Binder design against PTS sugar transporter subunit IIA

The target is PTS sugar transporter subunit IIA from Tatumella: MLSDYLNNDRIRVCDRLDNWQQAIELAGEPLLREGVISRRYIEEIIAEHRRTGPYYVLAPGVAMPHSRPENGSHGIGLSLLVVKDGVAFGSDGNDPVRLIFLLAAKDADSHISLISSLAELLDDEDNIAQLASGDPDVLHSLIRRY

The starting minibinder is: MTLEEAQEEFIELLREARRRKGKSVRILYKILKSFFKQYIKGAEDEDEDEEEEEYKVKFLEEMIELLRRFMRR

Here is the predicted structure of the unmutated complex.
């Protein structure tokens, strides 16, 4: 269940951001504050993006930043940052990104369950559009269903 | 199963999923391809110890099973 991972402290909504690096840093803050990830985990996502491009942009408007557990993931976690105006990540055909799901995982079993739930949520473009609205009631309702 | 065998099976399954027209596989395909690239291919090192290789095999086996379940829908 996505609601086991996305509580109110891990969901943030803003109108606009300057760039993709700022978006990654902001998306990681809830998990960093809780100690689920280290600062290095965020830094490694940014570094890999610079080297190889936005490997984690999944679909139009949707990104799932992540790195290897040894780069500083201490447990399983998921955060959602909604940027209503969208942010350019430099992706081919998927910009602007409005939904940033930052993922931390440490073991395969928990990792796979979270991926499955996220895939089901995002497989419906109506869900993507509704989440991108940033409406707290909509966010809660959709997240609870998956 | 060996790491090489798991990788080959996963790559073949990814190719099949890419050809799949059902939308329920589309996002999962993208997520799993990204993890494979980052965790399996990006971490490739001939000096890997047995524990690290065992983790990669387990991870691949789980990804294969998940992808097969979605493709059966």
């Amino acid at each position: 269940m996505l609601s086991d991972y996305l509580n109110n402290d891990r969901i943030r909504v803003c109108d606009r951001l300057d760039n993709w690096q700022q978006a990654i840093e902001l998306a990681g803050e809830p998990l960093l504050r809780e100690g689920v990830i280290s600062r290095r985990y965020i830094e490694e996502i940014i570094a890999e993006h610079r080297r190889t491009g936005p490997y984690y942009v999944l679909a139009p408007g949707v990104a799932m930043p992540h790195s290897r557990p040894e780069n500083g993931s201490h447990g399983i976690g998921l955060s959602l940052l909604v940027v209503k105006d969208g942010v350019a990540f430099g992706s081919d055909g998927n910009d602007p990104v409005r939904l940033i799901f930052l993922l931390a995982a440490k073991d395969a079993d928990s990792h796979i369950s979270l991926i499955s739930s996220l895939a089901e949520l995002l497989d419906d473009e109506d869900n993507i559009a509704q989440l991108a609205s940033g409406d707290p009631d909509v966010l809660h309702s959709l997240i609870r269903r998956y | 199963m060996t790491l090489e065998e798991a990788q080959e099976e996963f790559i073949e399954l990814l190719r099949e999923a890419r050809r799949r027209k059902g939308k329920s596989v589309r996002i999962l395909y993208k997520i799993l391809k990204s993890f494979f690239k980052q965790y399996i291919k990006g971490a490739e090192d001939e000096d890997e110890d047995e524990e690290e290789e065992e983790y990669k095999v387990k991870f691949l086996e789980e990804m294969i099973e998940l992808l097969r379940r979605f493709m059966r829908r």

Every structure and outcome here is a computed prediction, with nothing measured in a laboratory.

Problem: Is predicted binding enhanced by K23Q, in the binder's second helix?

Solution: Yes, enhanced. Lys23 only rests against the target's Asp123, whereas Gln23 hydrogen-bonds to the backbone of target Leu122, a plausible source of the gain. This design becomes the parent sequence.

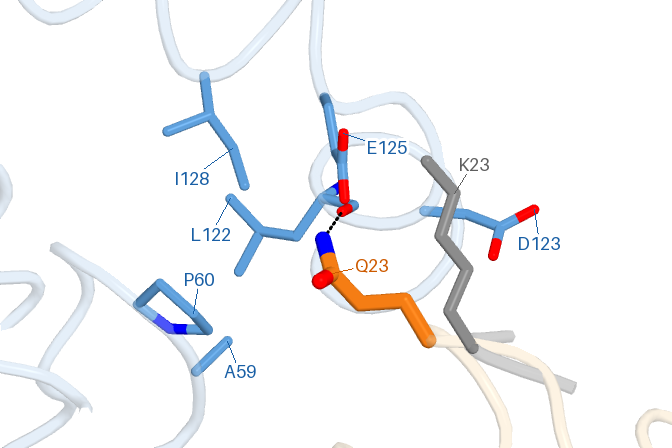
K23Q near target Leu122 and Asp123, with the old side chain (overlaid on the new pose) gray, the new one orange and target residues blue. Only one of the repeated predictions is pictured each time, with dashes for its possible hydrogen bonds; only those that persist from model to model count as bonds in the text.

Problem: Do I31L in the second helix and F59E in the third give a stronger or weaker predicted binder than the parent sequence?

Solution: Weaker, so neither is kept. Leu31 retains isoleucine's contacts with target Leu58, Met64 and Ile115. Phe59 lies against target Ala108 and Ile112, while Glu59 leaves Ile112 and meets the acidic Asp109. That looks unfavorable, but this design cannot separate the two replacements.

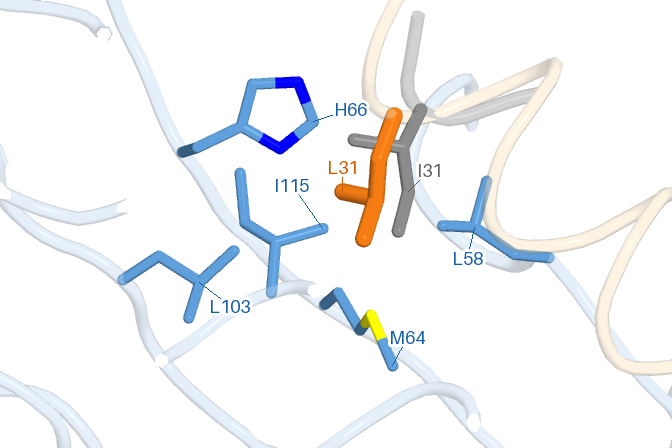
I31L among target Leu58, Met64 and Ile115.

Problem: Tighter or looser predicted binding after F35Y, in the second helix?

Solution: Neither, really, and Phe35 stays. Tyrosine preserves the ring's contacts with target His66, His111 and Ile115, though it loses Leu103. The added hydroxyl finds no hydrogen-bond partner on the target.

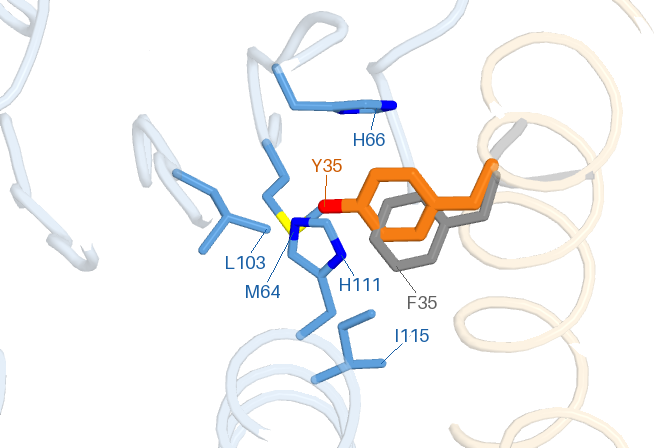
F35Y beside target His66, Leu103, His111 and Ile115.

Problem: Is R73K, at the binder's tail, expected to bind worse than the parent sequence?

Solution: No, they're comparable, and Arg73 stays. Arginine forms a salt bridge with target Glu120, which lysine only grazes. This terminal bridge apparently contributes little.

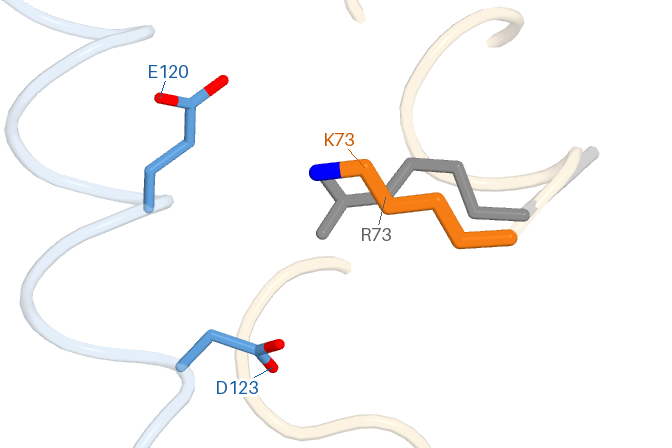
R73K near target Glu120 and Asp123.

Problem: Is the I31K design predicted to bind better than, worse than or the same as the parent sequence?

Solution: Worse, and it is dropped. Lysine still touches target Leu58 and Ile115, and adds hydrogen bonds to His66 and the Met64 backbone. These probably fail to repay the cost of putting a charge in isoleucine's hydrophobic pocket.

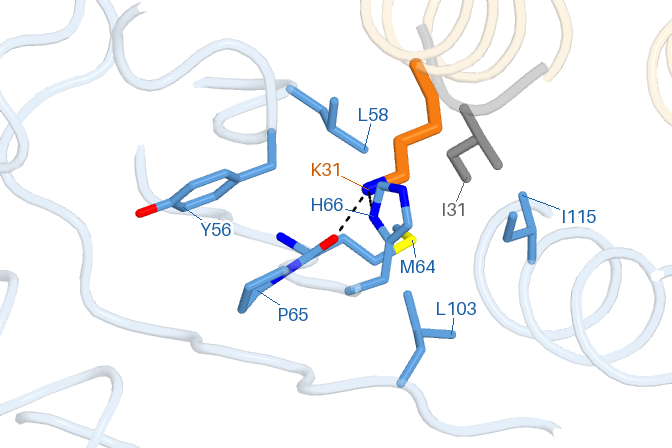
I31K among target Leu58, Met64, His66 and Ile115.

Problem: Does L28E, in the second helix, enhance modelled binding?

Solution: No, it diminishes it, so Leu28 stays. Glutamate keeps leucine's contact with target Ala119 but brings its negative charge close to Asp123. Repulsion may explain why binder Gln23 and Ser24 lose their hydrogen bonds to target Leu122 and Asp123.

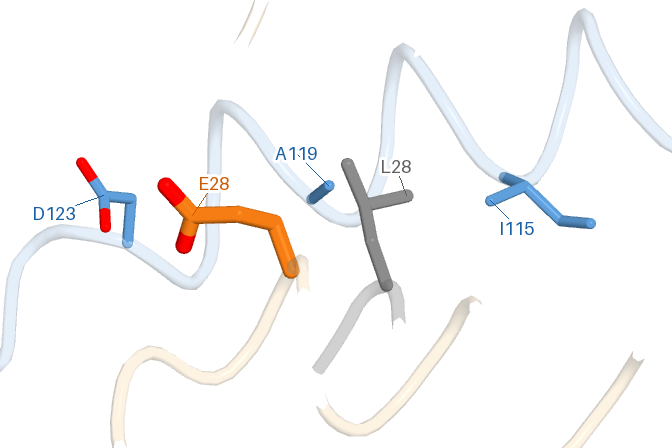
L28E beside target Ala119 and Asp123.

Problem: Is the I31E design a stronger or weaker predicted binder than the parent sequence?

Solution: Much weaker, and it is discarded. Glutamate hydrogen-bonds to target His66 and His111 but gives up isoleucine's contacts with Leu58 and Met64. Binder Ser34 and Phe35 also lose hold of His66. Both charges fare poorly here, suggesting that the pocket needs a nonpolar occupant.

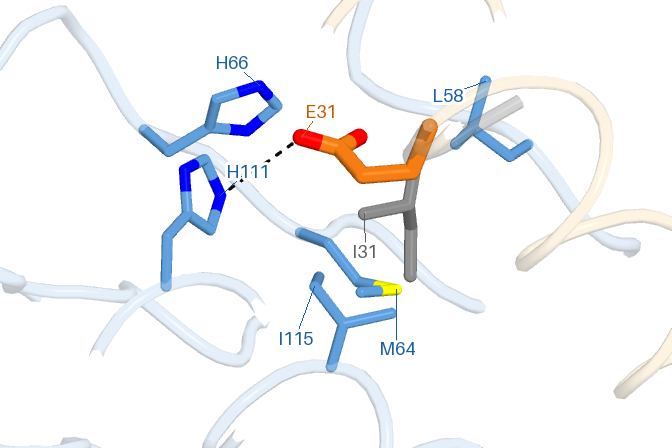
I31E among target Leu58, Met64, His66 and His111.

Problem: Tighter or looser modelled binding after L28Y together with K58E, in the third helix?

Solution: Far looser, and both are dropped. In the parent sequence, Leu28 touches target Ala119 and Lys58 forms a salt bridge with target Asp109. The new design yields no reliable bound structure, so crowding by tyrosine and repulsion from glutamate are only guesses.

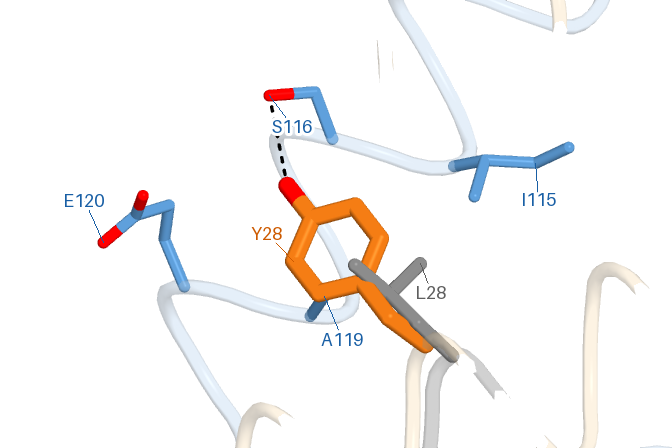
L28Y near target Ile115, Ala119 and Glu120.

Problem: Is a design with S24A and G42E, both in the second helix, predicted to bind worse than the parent sequence?

Solution: No, better, and it becomes the parent sequence. Ala24 loses serine's side-chain hydrogen bond to target Asp123 but keeps the backbone one. Glu42 brushes target Arg68, where glycine has no lasting contact. The contacts hardly explain the gain. Both replacements generally favor helices, but neither can be credited alone.

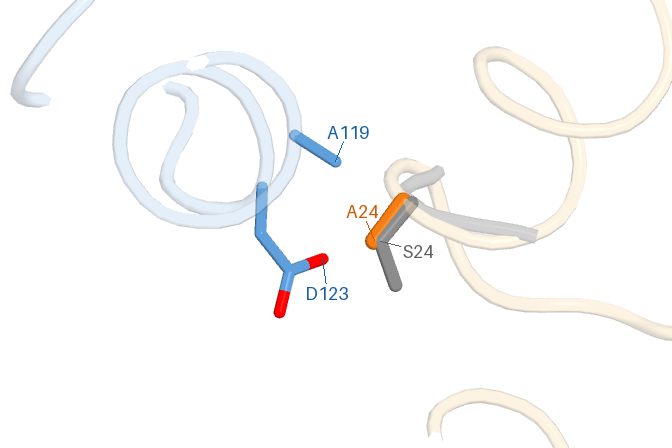
S24A beside target Ala119 and Asp123.

Problem: With F59E alone, is predicted binding better, worse or the same?

Solution: Much worse, so Phe59 stays. Its ring covers target Ala108, Asp109 and Ile112, while glutamate keeps only Ala108. Losing hydrophobic cover and adding an acid near Asp109 probably both hurt, and could also account for the earlier result with I31L.

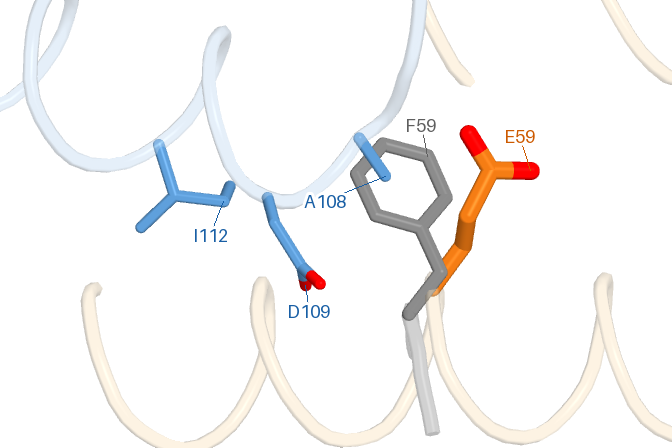
F59E near target Ala108, Asp109 and Ile112.

Problem: Is predicted binding enhanced by Y39G with E42L, both in the second helix?

Solution: No, greatly diminished, and neither is kept. Tyr39 lies against target Pro69, Ala108 and His111, and Glu42 skims Arg68, but neither new residue holds a contact. The missing ring is the likelier cause, though the two effects are not separated.

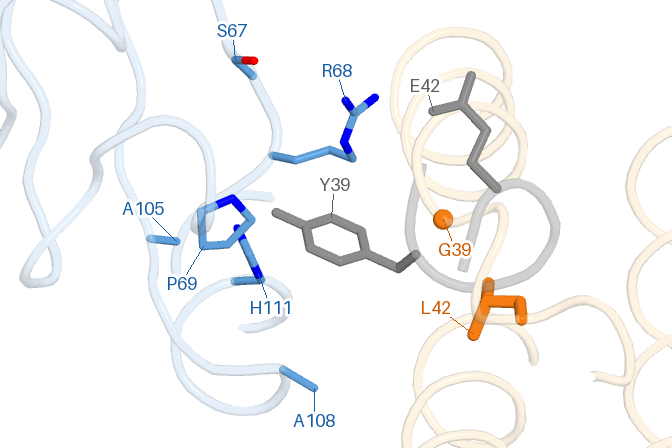
Y39G and E42L near target Arg68, Pro69, Ala108 and His111.

Problem: Do Y55Q and F59E, both in the third helix, make a stronger or weaker predicted binder?

Solution: Far weaker, and the parent sequence stands. Binder Tyr55 touches target Ala108 and hydrogen-bonds to the backbone of Ala108 and Asp109, while Gln55 bonds only to Asp109. Glu59 again leaves target Ile112 and sits near the like charges of Asp107 and Asp109. Since F59E alone is very costly, the effect of Y55Q remains unclear.

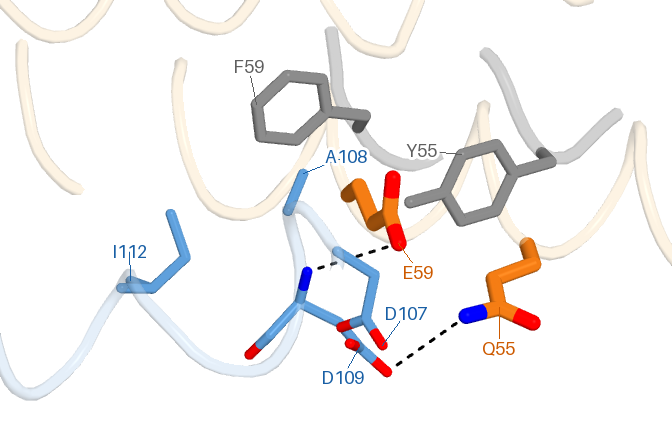
Y55Q and F59E near target Asp107, Ala108, Asp109 and Ile112.

Problem: Tighter or looser predicted binding after Q23N?

Solution: Looser, so Gln23 stays. Asparagine loses the hydrogen bond to the target's Leu122 backbone and only brushes the surrounding residues. It carries the same amide on a chain one carbon shorter, so reach seems to matter.

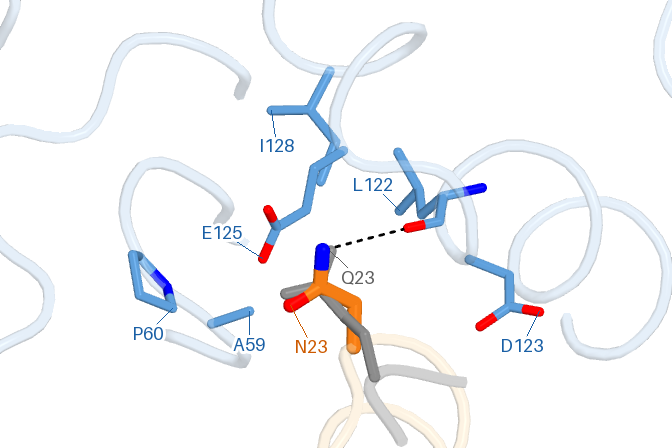
Q23N near target Ala59, Leu122 and Asp123.

Problem: Is a design with I27L in the second helix and L66M in the third expected to bind worse than the parent sequence?

Solution: Yes, much worse, and both are dropped. Leu27 keeps isoleucine's contacts with target Leu58 and Leu122 but loses Ala59, and binder Ile31 slips off Leu58. Met66 adds target Ile112 and Ile115 to leucine's contact with Ser116. Either replacement could be responsible, perhaps through a poorer fit in shape.

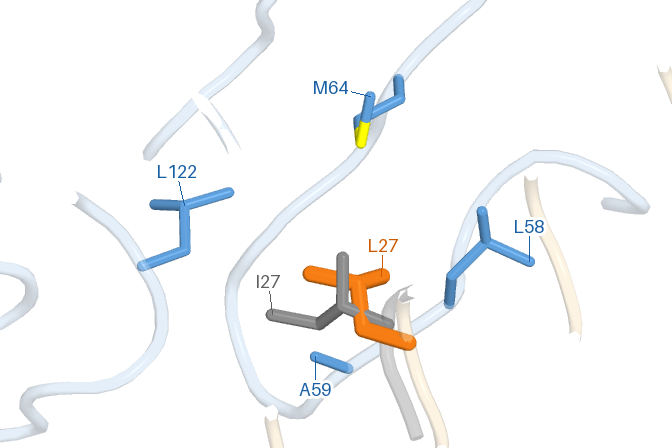
I27L among target Leu58, Ala59 and Leu122.

Problem: Does A24L leave modelled binding better, worse or the same?

Solution: Much worse, so Ala24 stays. Leucine keeps the backbone hydrogen bond to target Asp123 and adds contact with Ala119, so the local contacts do not explain the loss. Contacts shift as far away as binder Tyr39 and Phe59, hinting that the extra bulk nudges the whole binder.

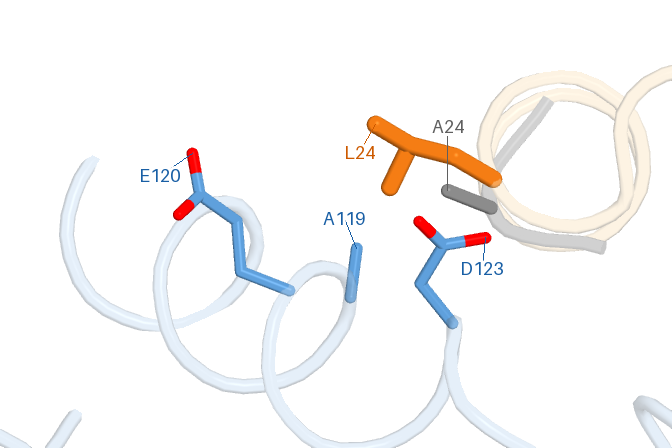
A24L beside target Ala119 and Asp123.

Problem: Is predicted binding enhanced by I27N?

Solution: No, sharply diminished, and Ile27 stays. Isoleucine nestles among target Leu58, Ala59 and Leu122, whereas asparagine scarcely reaches Leu122. Binder Gln23 and Leu28 lose their contacts too. A short polar side chain seems unable to anchor this hydrophobic patch.

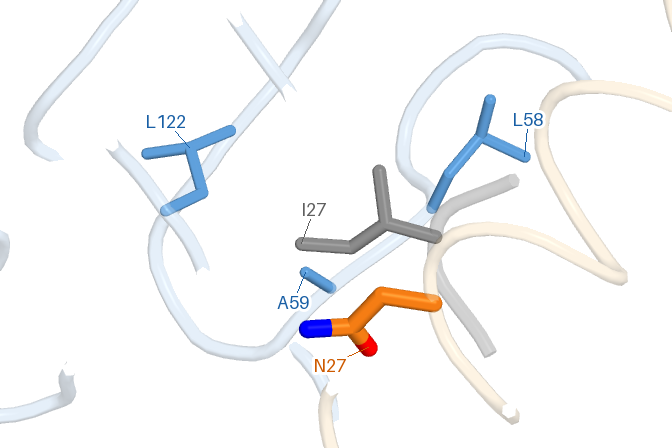
I27N near target Leu58, Ala59 and Leu122.

Problem: Is the L28N design a stronger or weaker predicted binder than the parent sequence?

Solution: Much weaker, and it is set aside. Asparagine trades leucine's contact with target Ala119 for a hydrogen bond to Asp123. As with L28E, binder Gln23 loses its bond to target Leu122, suggesting that a polar residue here unsettles this end of the helix.

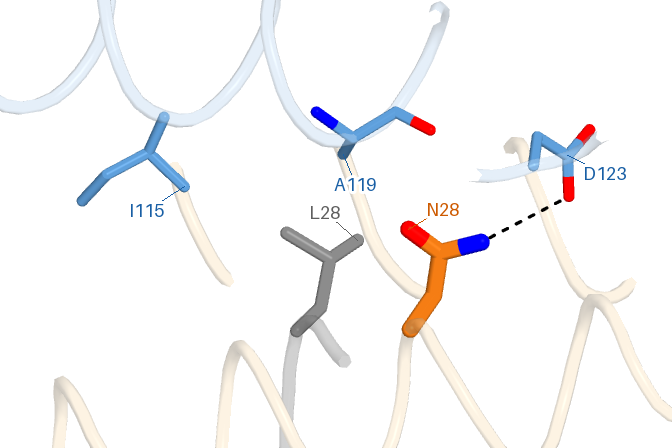
L28N beside target Ala119 and Asp123.

Problem: Tighter or looser modelled binding after L32F, in the second helix?

Solution: Tighter, and this design becomes the parent sequence. Leu32 makes no lasting target contact in the previous parent, while phenylalanine reaches target Ile112 and Ile115. The larger ring probably fills a hydrophobic gap. Binder Tyr39 also gains a hydrogen bond to the target's Ser67 backbone, although binder Tyr55 lets go of Ala108.

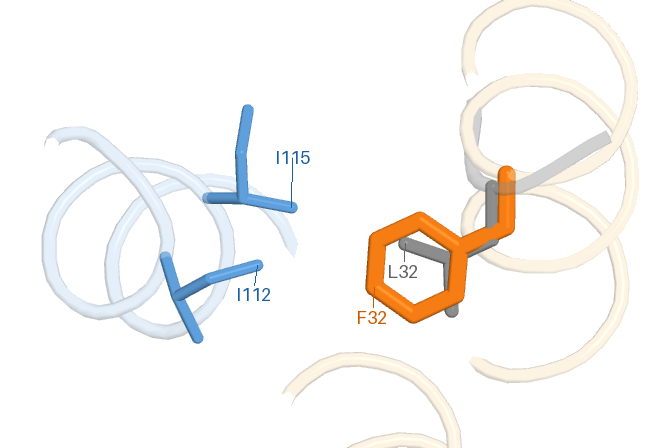
L32F beside target Ile112 and Ile115.

Problem: Is the Y39F design predicted to bind worse than the parent sequence?

Solution: No, they're comparable, and Tyr39 stays. Phenylalanine loses the hydrogen bond to the target's Ser67 backbone, but keeps Arg68 and Pro69 and also touches Ser67 and His111. The ring appears to matter more than its hydroxyl.

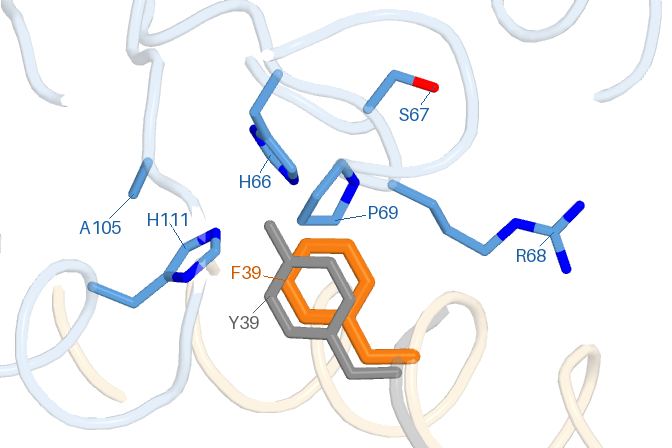
Y39F among target Ser67, Arg68, Pro69 and His111.

The best design carries K23Q, S24A, L32F and G42E, and is predicted to bind far better than the starting sequence, with a confidently modelled interface: MTLEEAQEEFIELLREARRRKGQAVRILYKIFKSFFKQYIKEAEDEDEDEEEEEYKVKFLEEMIELLRRFMRR

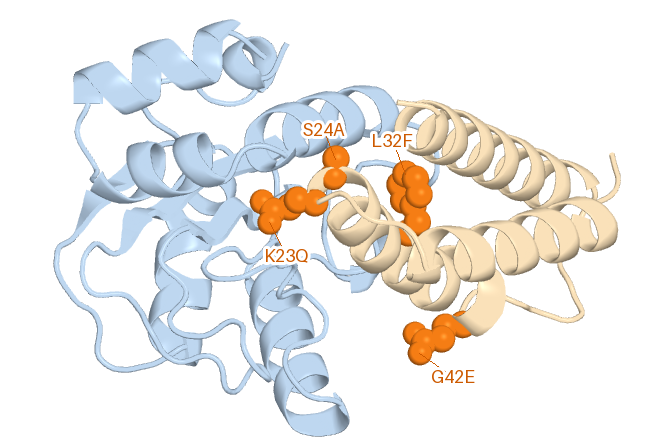
The final complex, with the target pale blue, the binder pale orange and side chains that differ from the start as orange spheres.

What does this target want from a binder? The predictions favor a hydrophobic face on the second helix: Ile27 against target Leu58, Ala59 and Leu122, Leu28 against Ala119, Ile31 among Leu58, Met64 and Ile115, and Phe32 over Ile112 and Ile115. Binder positions 35 and 39 accept either phenylalanine or tyrosine, beside target His66 and Pro69 respectively. From the third helix, Phe59 covers target Ala108 and Ile112.

At the edge, the predictions favor glutamine at binder position 23, long enough to reach the target's Leu122 backbone, and a small residue at 24, with Ala24 and Glu42 supported only as a pair. The terminal salt bridge seems dispensable. They disfavor bulk at 24, acids at 28 and 59 near the target's aspartates, and polar or charged residues at 27, 28 and 31, even when these bring new hydrogen bonds.